Let's begin with a tyrosine. It sits on a helix of our target, a DUF4911 domain-containing protein from Clostridia, with hydrophobic side chains and two acidic ones nearby.

Here is the target: MSYIINLRVNPKDISFINKIFEAYNGLALVTTIDSKLGLIKVNATPQTVYDVKEILQNLPKQIEFL

And here is our starting binder, an antibody Fv: VH: QVQLVESGGGVVQPGRSLRLSCAASGFTFMIYEMHWVRQAPGKGLEWVALISLDGSEKYYADSVKGRFTISRDNSKNTVYLQVNTLRAEDTALYYCARGLRFSLDPSKTTLGYWGQGTLVTVSS VL: QSVLTQPPSVSAAPGQMVTISCSGSSSNIGSYGVSWYQHLPGTAPKLLIYDNSNRPSGIPDRFSGSKSGTSVTLGITGLQTGDEADYYCGTWDKSLNAFVFGGGTKLTVL

Predicted structure:
């Protein structure tokens, strides 16, 4: 099972997603793959992946899981 | 497994104070909003208060505003309800509840998980 | 007196169907998703329905929910004696800036 979650989002929402995971210290590392295309990678751990997915599925933003 | 265990209830005189506690386990406490709900003898459920996941926002029923304070300690996986200036009508079974899912919006409140309650009796 | 109005009681025989109504306003049911709760005597309340019509895991499909305008309805089919309980609707109210429950409906299975 991969703990890397690949997303496409509106480029304007990348900073919001970064701030969310900064607020929940240590749940995941967010890496921007392509800022113009809105491609980001969310690296969870085996211990956090359920919580990370729960958060992503319930944010008030359009998020495409790739 | 989600587990919520309330404590701190008891028999107290009107005008006194009490602190209720709710110990949480089986889930990542810091990402869920927490609630208190009460039921007076022979009455229906009454929602009392909610606290956001980081404690920055708190909402109260009008019946308890100014007298009750909800708080949480995420390092101890515990939510509290400080109940001050107790009145006879505050006699109730007090439930702790967790939101069904992660949410940043209190208007999407859905009380997914409940404890068994702690009884507060206000008696002169 | 709650801003959400439920009948105080309903009854039906085992195997039959019953509905429980909950009427509100544009400040609550008309604006926000509604949840339904079952409260069996001596137990904690249990979530039956969320977002008007969704069942959480473990709730059988004989429980259903619907919304029309500022009213919602809980439907229970195939009634069992174990369904005898109090049932509450609940939702956010923007005027009160708070969550509210309806007054509750006692279901008797005769």
């Amino acid at each position: 099972m991969s703990y890397i979650i690949n997303l496409r989002v509106n480029p304007k929402d990348i900073s919001f997603i970064n701030k969310i995971f900064e607020a929940y210290n240590g749940l995941a590392l967010v890496t921007t793959i392509d800022s113009k295309l809105g491609l980001i990678k969310v690296n969870a751990t085996p211990q956090t992946v359920y919580d990370v997915k729960e958060i992503l599925q319930n944010l008030p933003k359009q998020i495409e899981f790739l | 497994q989600v587990q919520l265990v309330e404590s701190g209830g008891g028999v107290v005189q009107p005008g006194r104070s009490l602190r209720l506690s709710c110990a949480a386990s089986g889930f990542t406490f810091m990402i869920y909003e927490m609630h208190w709900v009460r039921q007076a003898p022979g009455k229906g459920l009454e929602w009392v208060a909610l606290i956001s996941l980081d404690g920055s926002e708190k909402y109260y029923a009008d019946s308890v505003k100014g007298r009750f304070t909800i708080s949480r300690d995420n390092s101890k996986n515990t939510v509290y309800l400080q109940v001050n200036t107790l009145r006879a009508e505050d006699t109730a079974l007090y439930y702790c509840a967790r939101g069904l899912r992660f949410s940043l919006d209190p208007s999407k409140t859905t009380l997914g998980y409940w404890g068994q309650g702690t009884l507060v009796t206000v008696s002169s | 007196q709650s801003v959400l109005t439920q009948p105080p009681s309903v009854s039906a025989a085992p195997g039959q169907m019953v509905t429980i109504s909950c009427s509100g306003s544009s400040s609550n049911i008309g604006s926000y998703g509604v949840s339904w709760y079952q409260h069996l005597p001596g137990t904690a309340p249990k979530l039956l329905i969320y977002d008007n019509s969704n069942r959480p895991s473990g709730i059988p499909d004989r429980f259903s929910g619907s919304k029309s305008g500022t009213s919602v309805t809980l439907g229970i089919t195939g009634l069992q004696t174990g369904d005898e309980a109090d049932y509450y609707c609940g939702t956010w109210d923007k005027s009160l800036n708070a969550f509210v429950f309806g007054g509750g409906t006692k279901l008797t299975v005769l």

Numbering runs sequentially along each chain, rather than by an antibody scheme. Every structure and binding effect you'll meet is computed, not measured.

That tyrosine is target Y24, and heavy-chain M30, I31 and L53 all rest against it. Next door, heavy-chain T28 hydrogen-bonds to target D51, while heavy-chain F102 lies across target E54, I55, N58 and L59.

## Mutant 1: positions 32 and 102

We start with heavy-chain Y32→T/F102→Y. Y32, in CDR-H1, grazes target E54, while F102, in CDR-H3, packs against that glutamate and hydrogen-bonds to it through the backbone. Introduced into this binder, the pair is predicted to impair binding severely. No reliable pose emerges, so we can't say which edit is responsible.

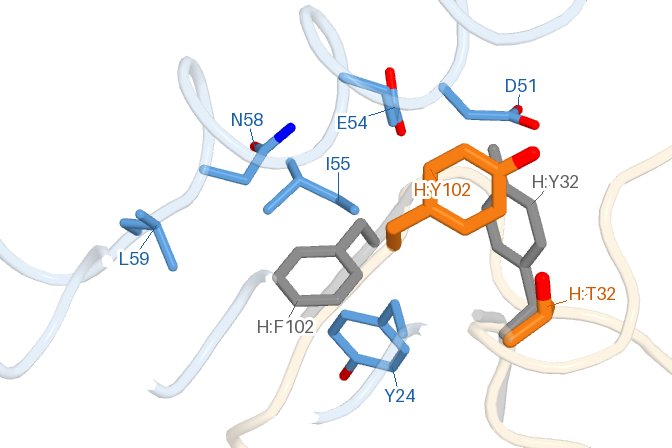
Heavy-chain Y32→T/F102→Y, laid onto the earlier pose near target Y24, E54 and I55, with old side chains gray, new ones orange and target residues blue. Dashes in these pictures mark polar contacts in a single prediction; a bond that most other predictions lack is treated as absent in the text.

## Mutant 2: positions 28 and 31

Next comes heavy-chain T28→H/I31→R. T28 bonds to target D51, and I31 nestles among target Y24, D51 and I55. In this mutant, predicted binding is far weaker than at the start. Its placement is uncertain, but a long, charged arginine may fit badly in isoleucine's partly hydrophobic niche.

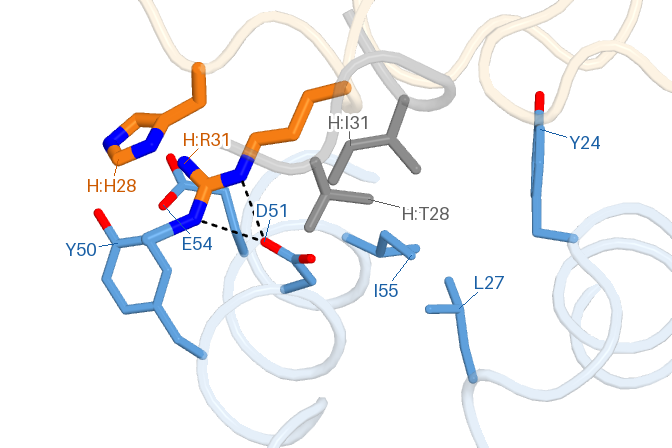
Heavy-chain T28→H/I31→R near target Y24, D51 and I55.

## Mutant 3: positions 32 and 102

Heavy-chain Y32→P/F102→V replaces both the ring skimming target E54 and the ring covering target I55 and L59. It's worth a look because predicted binding falls steeply. We get no trustworthy structure. Proline may distort the loop, and valine offers much less packing surface.

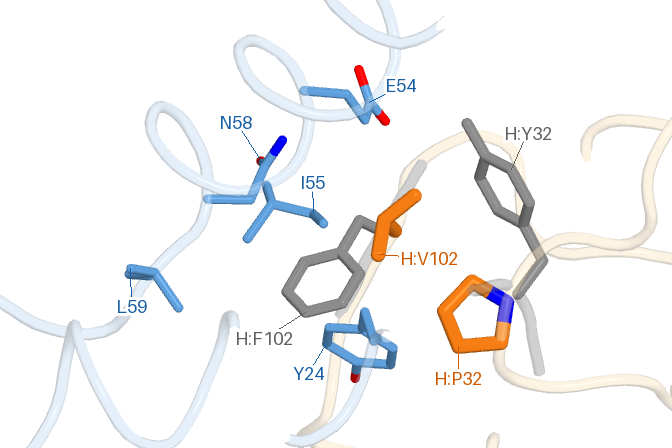
Heavy-chain Y32→P/F102→V, laid onto the earlier pose near target E54, I55 and L59.

## Mutant 4: positions 30 and 32

Now take heavy-chain M30→K/Y32→K. M30 leans on target Y24 and L27, and Y32 has only its faint contact with target E54. Together, the edits greatly improve predicted binding, making this the best design so far.

K30 still packs against target Y24, trading the L27 contact for a hydrogen bond to the backbone of target N25. K32 forms a salt bridge with target E54. Replacing a marginal contact with a charge pair is a plausible source of the gain, though both lysines arrive together.

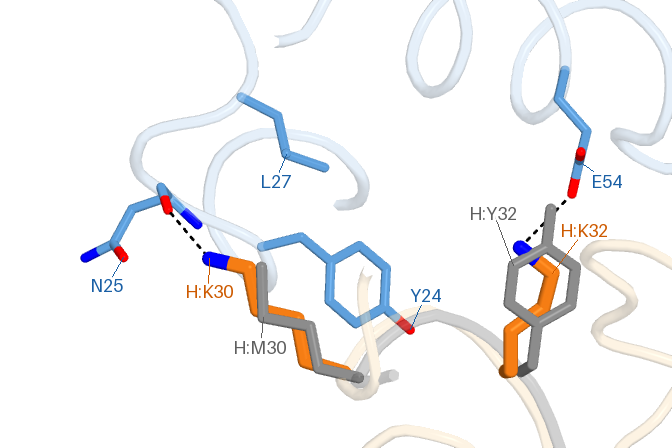
Heavy-chain M30→K/Y32→K with target Y24, N25, L27 and E54.

## Mutant 5: positions 28 and 31

Building on both lysines, we try heavy-chain T28→I/I31→K. This replaces the hydroxyl bonded to target D51 and the side chain tucked against target Y24 and I55. Modelled binding is much weaker than in the best design so far, with no dependable pose. An acid nearby, it seems, doesn't guarantee that a lysine will help.

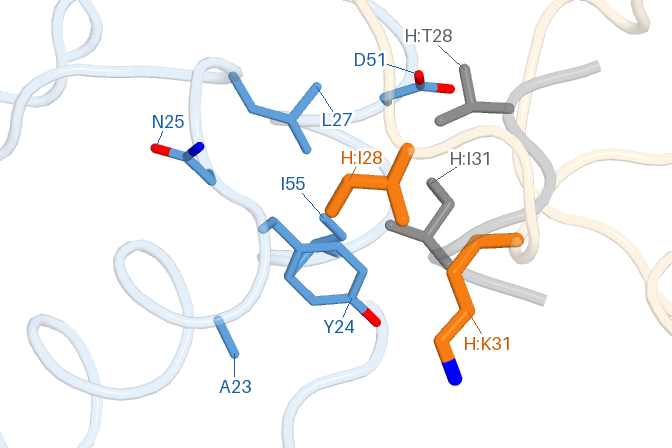
Heavy-chain T28→I/I31→K near target Y24, D51 and I55.

## Mutant 6: positions 30 and 102

Heavy-chain K30→G/F102→V alters the contacts with target Y24 and N25 on one side, and with target E54, I55, N58 and L59 on the other. This one deserves attention for a large predicted loss of binding. The complex can't be placed with confidence, perhaps because both edits strip away packing surface.

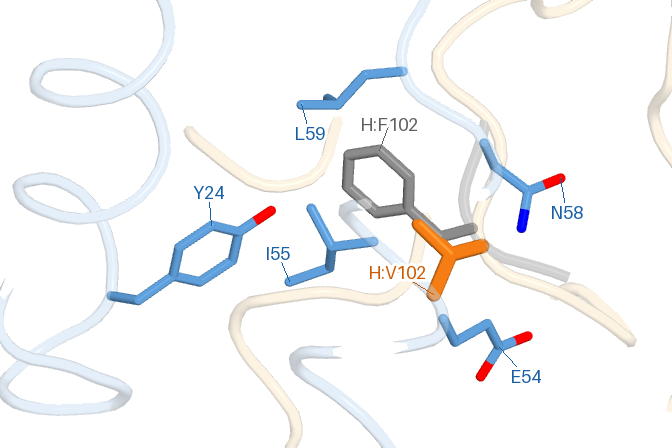
Heavy-chain F102→V near target E54, I55, N58 and L59.

## Mutant 7: positions 30 and 33

With heavy-chain K30→M/E33→I, we swap the lysine touching target Y24 and N25, plus a glutamate with no steady target contact. Introducing these edits improves predicted binding, and we carry both forward.

M30 regains its packing on target Y24 and L27, and I33 makes no lasting contact. Elsewhere, heavy-chain R101 gains a hydrogen bond to target N58. Removing a negative charge may suit this acidic site, or subtly reposition CDR-H3. Either way, the earlier gain evidently doesn't require K30, which points toward K32.

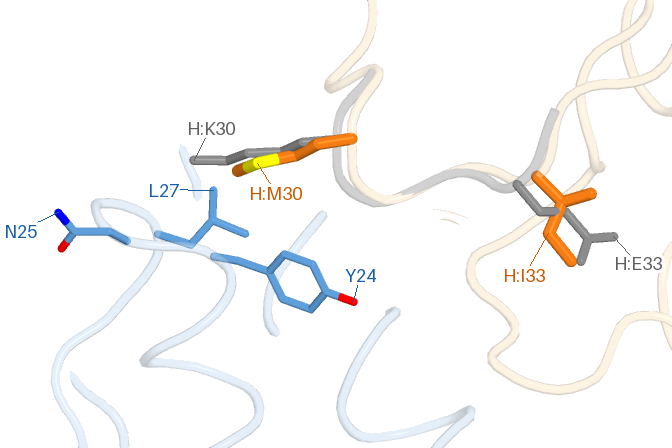
Heavy-chain K30→M/E33→I with target Y24, N25 and L27.

## Mutant 8: positions 102 and 104

Consider heavy-chain F102→Y/L104→M. F102 now touches target Y24 as well as its original partners, and L104 brushes target F16, I20, Y24, L59 and P60. Predicted binding is about as strong as in the best design so far, so we keep neither edit.

Y102 preserves the ring's contacts and adds a hydrogen bond to target Y24, while M104 packs against target I20. Extra contacts needn't mean a net gain. Still, tyrosine can fit here, which casts suspicion on Y32→T in our first mutant.

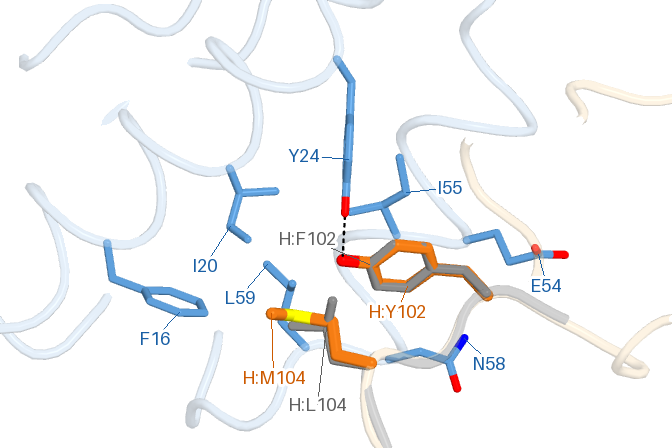
Heavy-chain F102→Y/L104→M with target I20, Y24, E54 and L59.

## Mutant 9: positions 28 and 104

Heavy-chain T28→R/L104→G changes the threonine bonded to target D51 and the leucine skirting the hydrophobic patch around target I20. What stands out is a sharp drop in predicted binding. There is no credible pose to inspect. Arginine may be too long for threonine's place, or glycine may loosen CDR-H3.

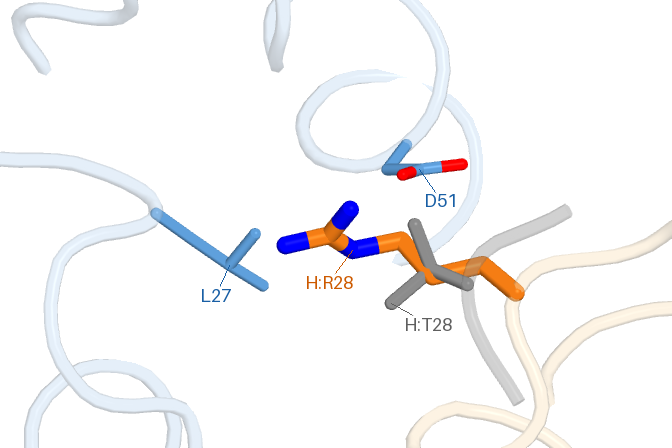
Heavy-chain T28→R near target L27 and D51.

## Mutant 10: positions 30 and 102

Now for heavy-chain M30→K/F102→Y, at two residues that both pack against target Y24. In this binder, the pair has essentially no predicted effect, and we leave it behind. K30 again reaches the backbone of target N25 while giving up L27, and Y102 bonds to target Y24. Both may be even trades, or their effects may cancel.

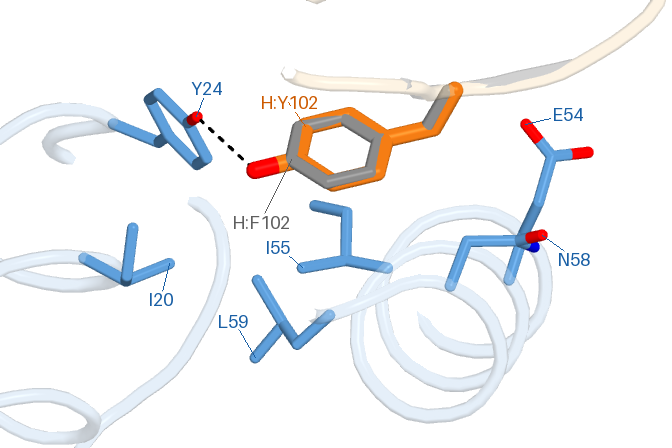
Heavy-chain F102→Y with target Y24, E54, I55 and L59.

## Mutant 11: an edit in each chain

Here we combine heavy-chain E57→D, in CDR-H2, with light-chain K94→F, in CDR-L3. Neither original residue holds a steady contact with the target. Modelled binding matches the best design so far, more or less, and we keep neither edit. The replacements don't engage the target either, which may explain why so little moves.

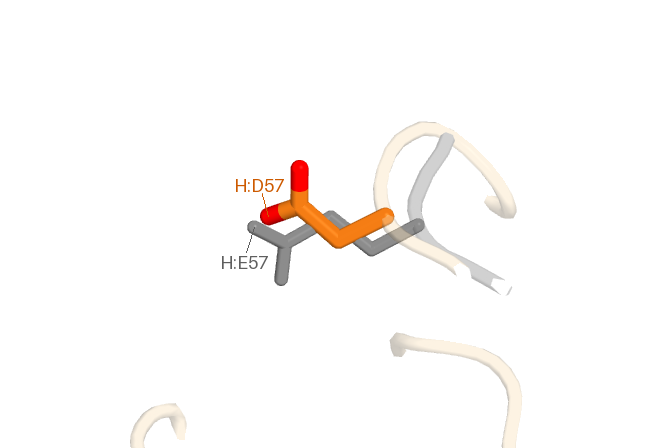
Heavy-chain E57→D, with no target residue close enough to draw.

## Mutant 12: positions 99 and 104

Heavy-chain G99→A/L104→F enlarges a glycine with no steady target contact and the leucine grazing target I20 and its neighbours. It's instructive because predicted binding gets much worse. F104 does pack on target I20, and A99 still makes no steady contact, but heavy-chain R101 loses its bond to target N58. Added bulk at either position may reshape the loop.

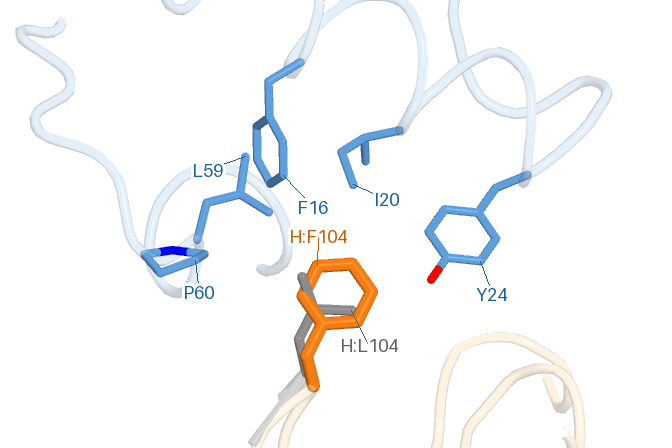
Heavy-chain G99→A/L104→F, showing position 104 with target F16, I20, L59 and P60.

## Mutant 13: an edit in each chain

Next, heavy-chain T28→I accompanies light-chain L96→A. T28 bonds to target D51, while L96 has no stable target contact. Once introduced, these edits impair predicted binding, though less drastically than the previous pair.

I28 packs against target L27 and D51 but has no hydroxyl to offer, and heavy-chain F102 loses touch with target N58. The lost hydrogen bond is the likelier cause, although A96, still making no contact, could act indirectly.

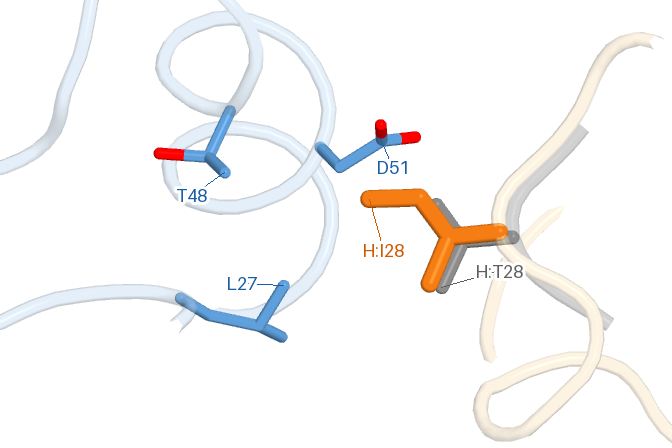
Heavy-chain T28→I with target L27, T48 and D51.

## Mutant 14: positions 31 and 104

In heavy-chain I31→P/L104→Y, we replace the isoleucine set against target Y24, D51 and I55, and the leucine lightly touching target P60 and its surroundings. This mutant is predicted to bind far more weakly than the best design so far. Its pose is unresolved. Proline could bend CDR-H1, and tyrosine could crowd CDR-H3.

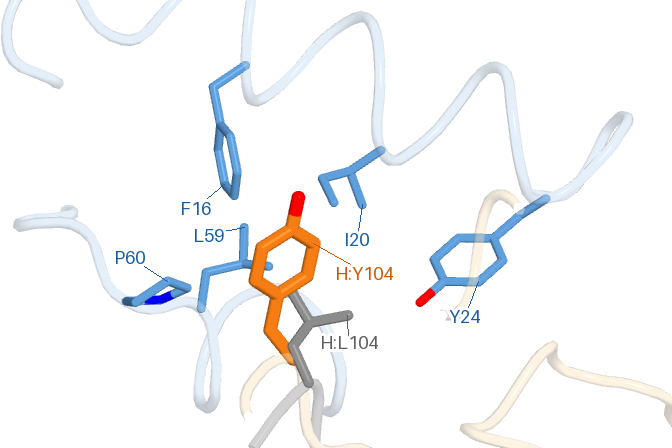
Heavy-chain L104→Y near target F16, I20, L59 and P60.

## Mutant 15: positions 31 and 53

Heavy-chain I31→L/L53→Y changes two side chains resting on target Y24, one from CDR-H1 and one from CDR-H2. It merits a pause because predicted binding suffers badly, with no convincing pose. Leucine branches differently from isoleucine, and tyrosine is bulkier than leucine, so shape may matter here as much as hydrophobicity.

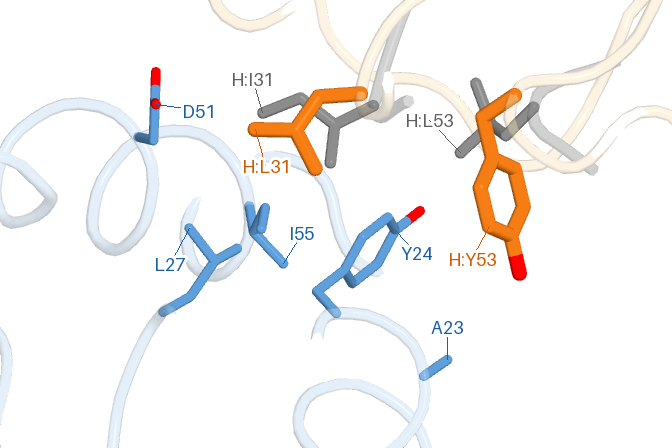
Heavy-chain I31→L/L53→Y near target Y24, L27 and I55.

## Mutant 16: positions 30 and 32

Take heavy-chain M30→I/K32→H. M30 covers target Y24 and L27, and K32 pairs with target E54. Putting these edits into the binder causes a large predicted loss, and no binding mode can be trusted. Histidine, shorter and mostly neutral, probably can't sustain the salt bridge, while isoleucine lacks methionine's flexible reach.

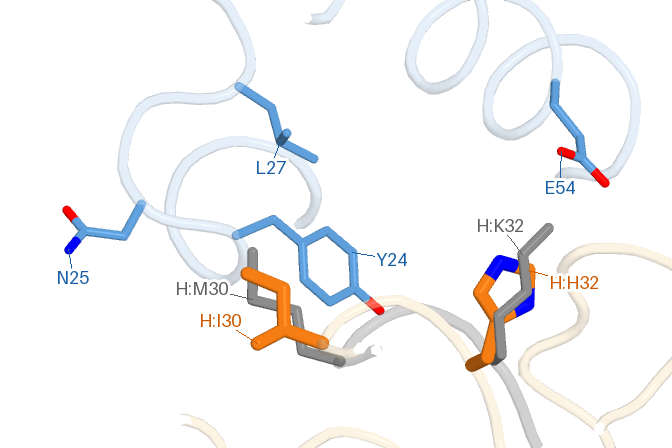
Heavy-chain M30→I/K32→H near target Y24, L27 and E54.

## Mutant 17: positions 57 and 102

Heavy-chain E57→L/F102→Y pairs a glutamate that has no steady target contact with the ring lying on target Y24, E54, I55, N58 and L59. Predicted binding is stronger than in the best design so far, and both edits go forward.

Y102 hydrogen-bonds to target Y24 and keeps the ring's contacts except for N58. L57 makes no steady contact. Since F102→Y brings no net gain with its earlier partners, removing this negative charge may matter, but the contacts alone don't explain the improvement.

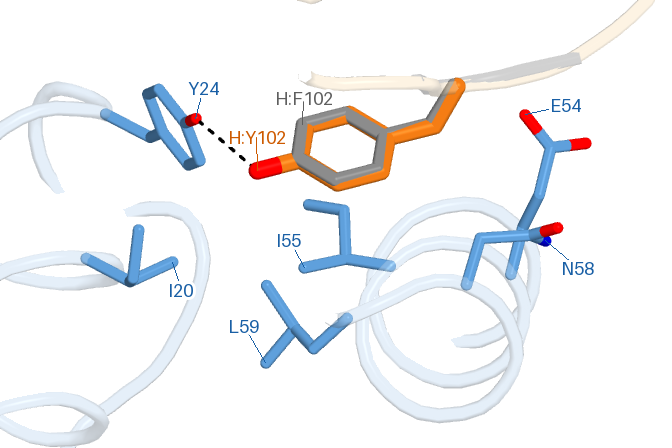
Heavy-chain F102→Y with target Y24, E54, I55 and L59.

## Mutant 18: positions 102 and 104

From there we try heavy-chain Y102→F/L104→Y. Y102 bonds to target Y24, and L104 now packs against target P60. The pair is notable for a steep fall in predicted binding and leaves no reliable pose. Phenylalanine serves well at 102 in earlier designs, so tyrosine at 104 is the stronger suspect.

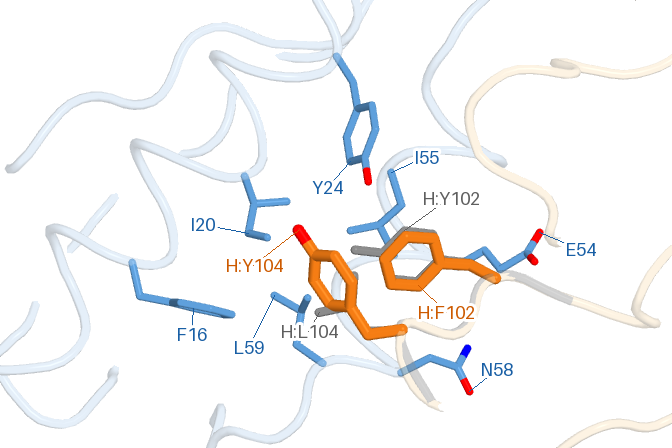
Heavy-chain Y102→F/L104→Y near target I20, Y24, L59 and P60.

## What this target wants

Our best design overall is mutant 17, carrying heavy-chain Y32→K/E33→I/E57→L/F102→Y. It is predicted to bind far better than the start, with a confidently modelled interface.

Here is its sequence: VH: QVQLVESGGGVVQPGRSLRLSCAASGFTFMIKIMHWVRQAPGKGLEWVALISLDGSLKYYADSVKGRFTISRDNSKNTVYLQVNTLRAEDTALYYCARGLRYSLDPSKTTLGYWGQGTLVTVSS VL: QSVLTQPPSVSAAPGQMVTISCSGSSSNIGSYGVSWYQHLPGTAPKLLIYDNSNRPSGIPDRFSGSKSGTSVTLGITGLQTGDEADYYCGTWDKSLNAFVFGGGTKLTVL

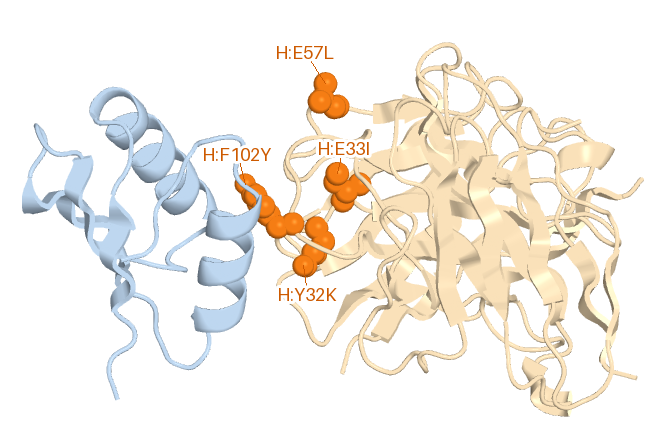
The whole final complex, with the target pale blue, the binder pale orange and side chains that differ from the start as orange spheres.

The heavy chain carries this interface. Around target Y24, the predictions favor hydrophobic side chains of the right shape: heavy-chain M30, I31 and L53, with lysine tolerated at 30. For the acids, they favor a small hydrogen-bonding partner, heavy-chain T28, at target D51, and a long positive one, heavy-chain K32, at target E54.

In CDR-H3, they favor phenylalanine or tyrosine at 102 to cover target I55 and L59, arginine at 101 reaching target N58, and leucine or perhaps methionine at 104. They also lean toward uncharged residues at heavy-chain 33 and 57, just outside the contacts.

Edits always come in pairs here, so individual blame remains an inference. With that caution, the predictions argue against replacing heavy-chain T28 or I31, putting proline in CDR-H1, shrinking the ring at heavy-chain 102 to valine, or placing glycine or an aromatic ring at heavy-chain 104.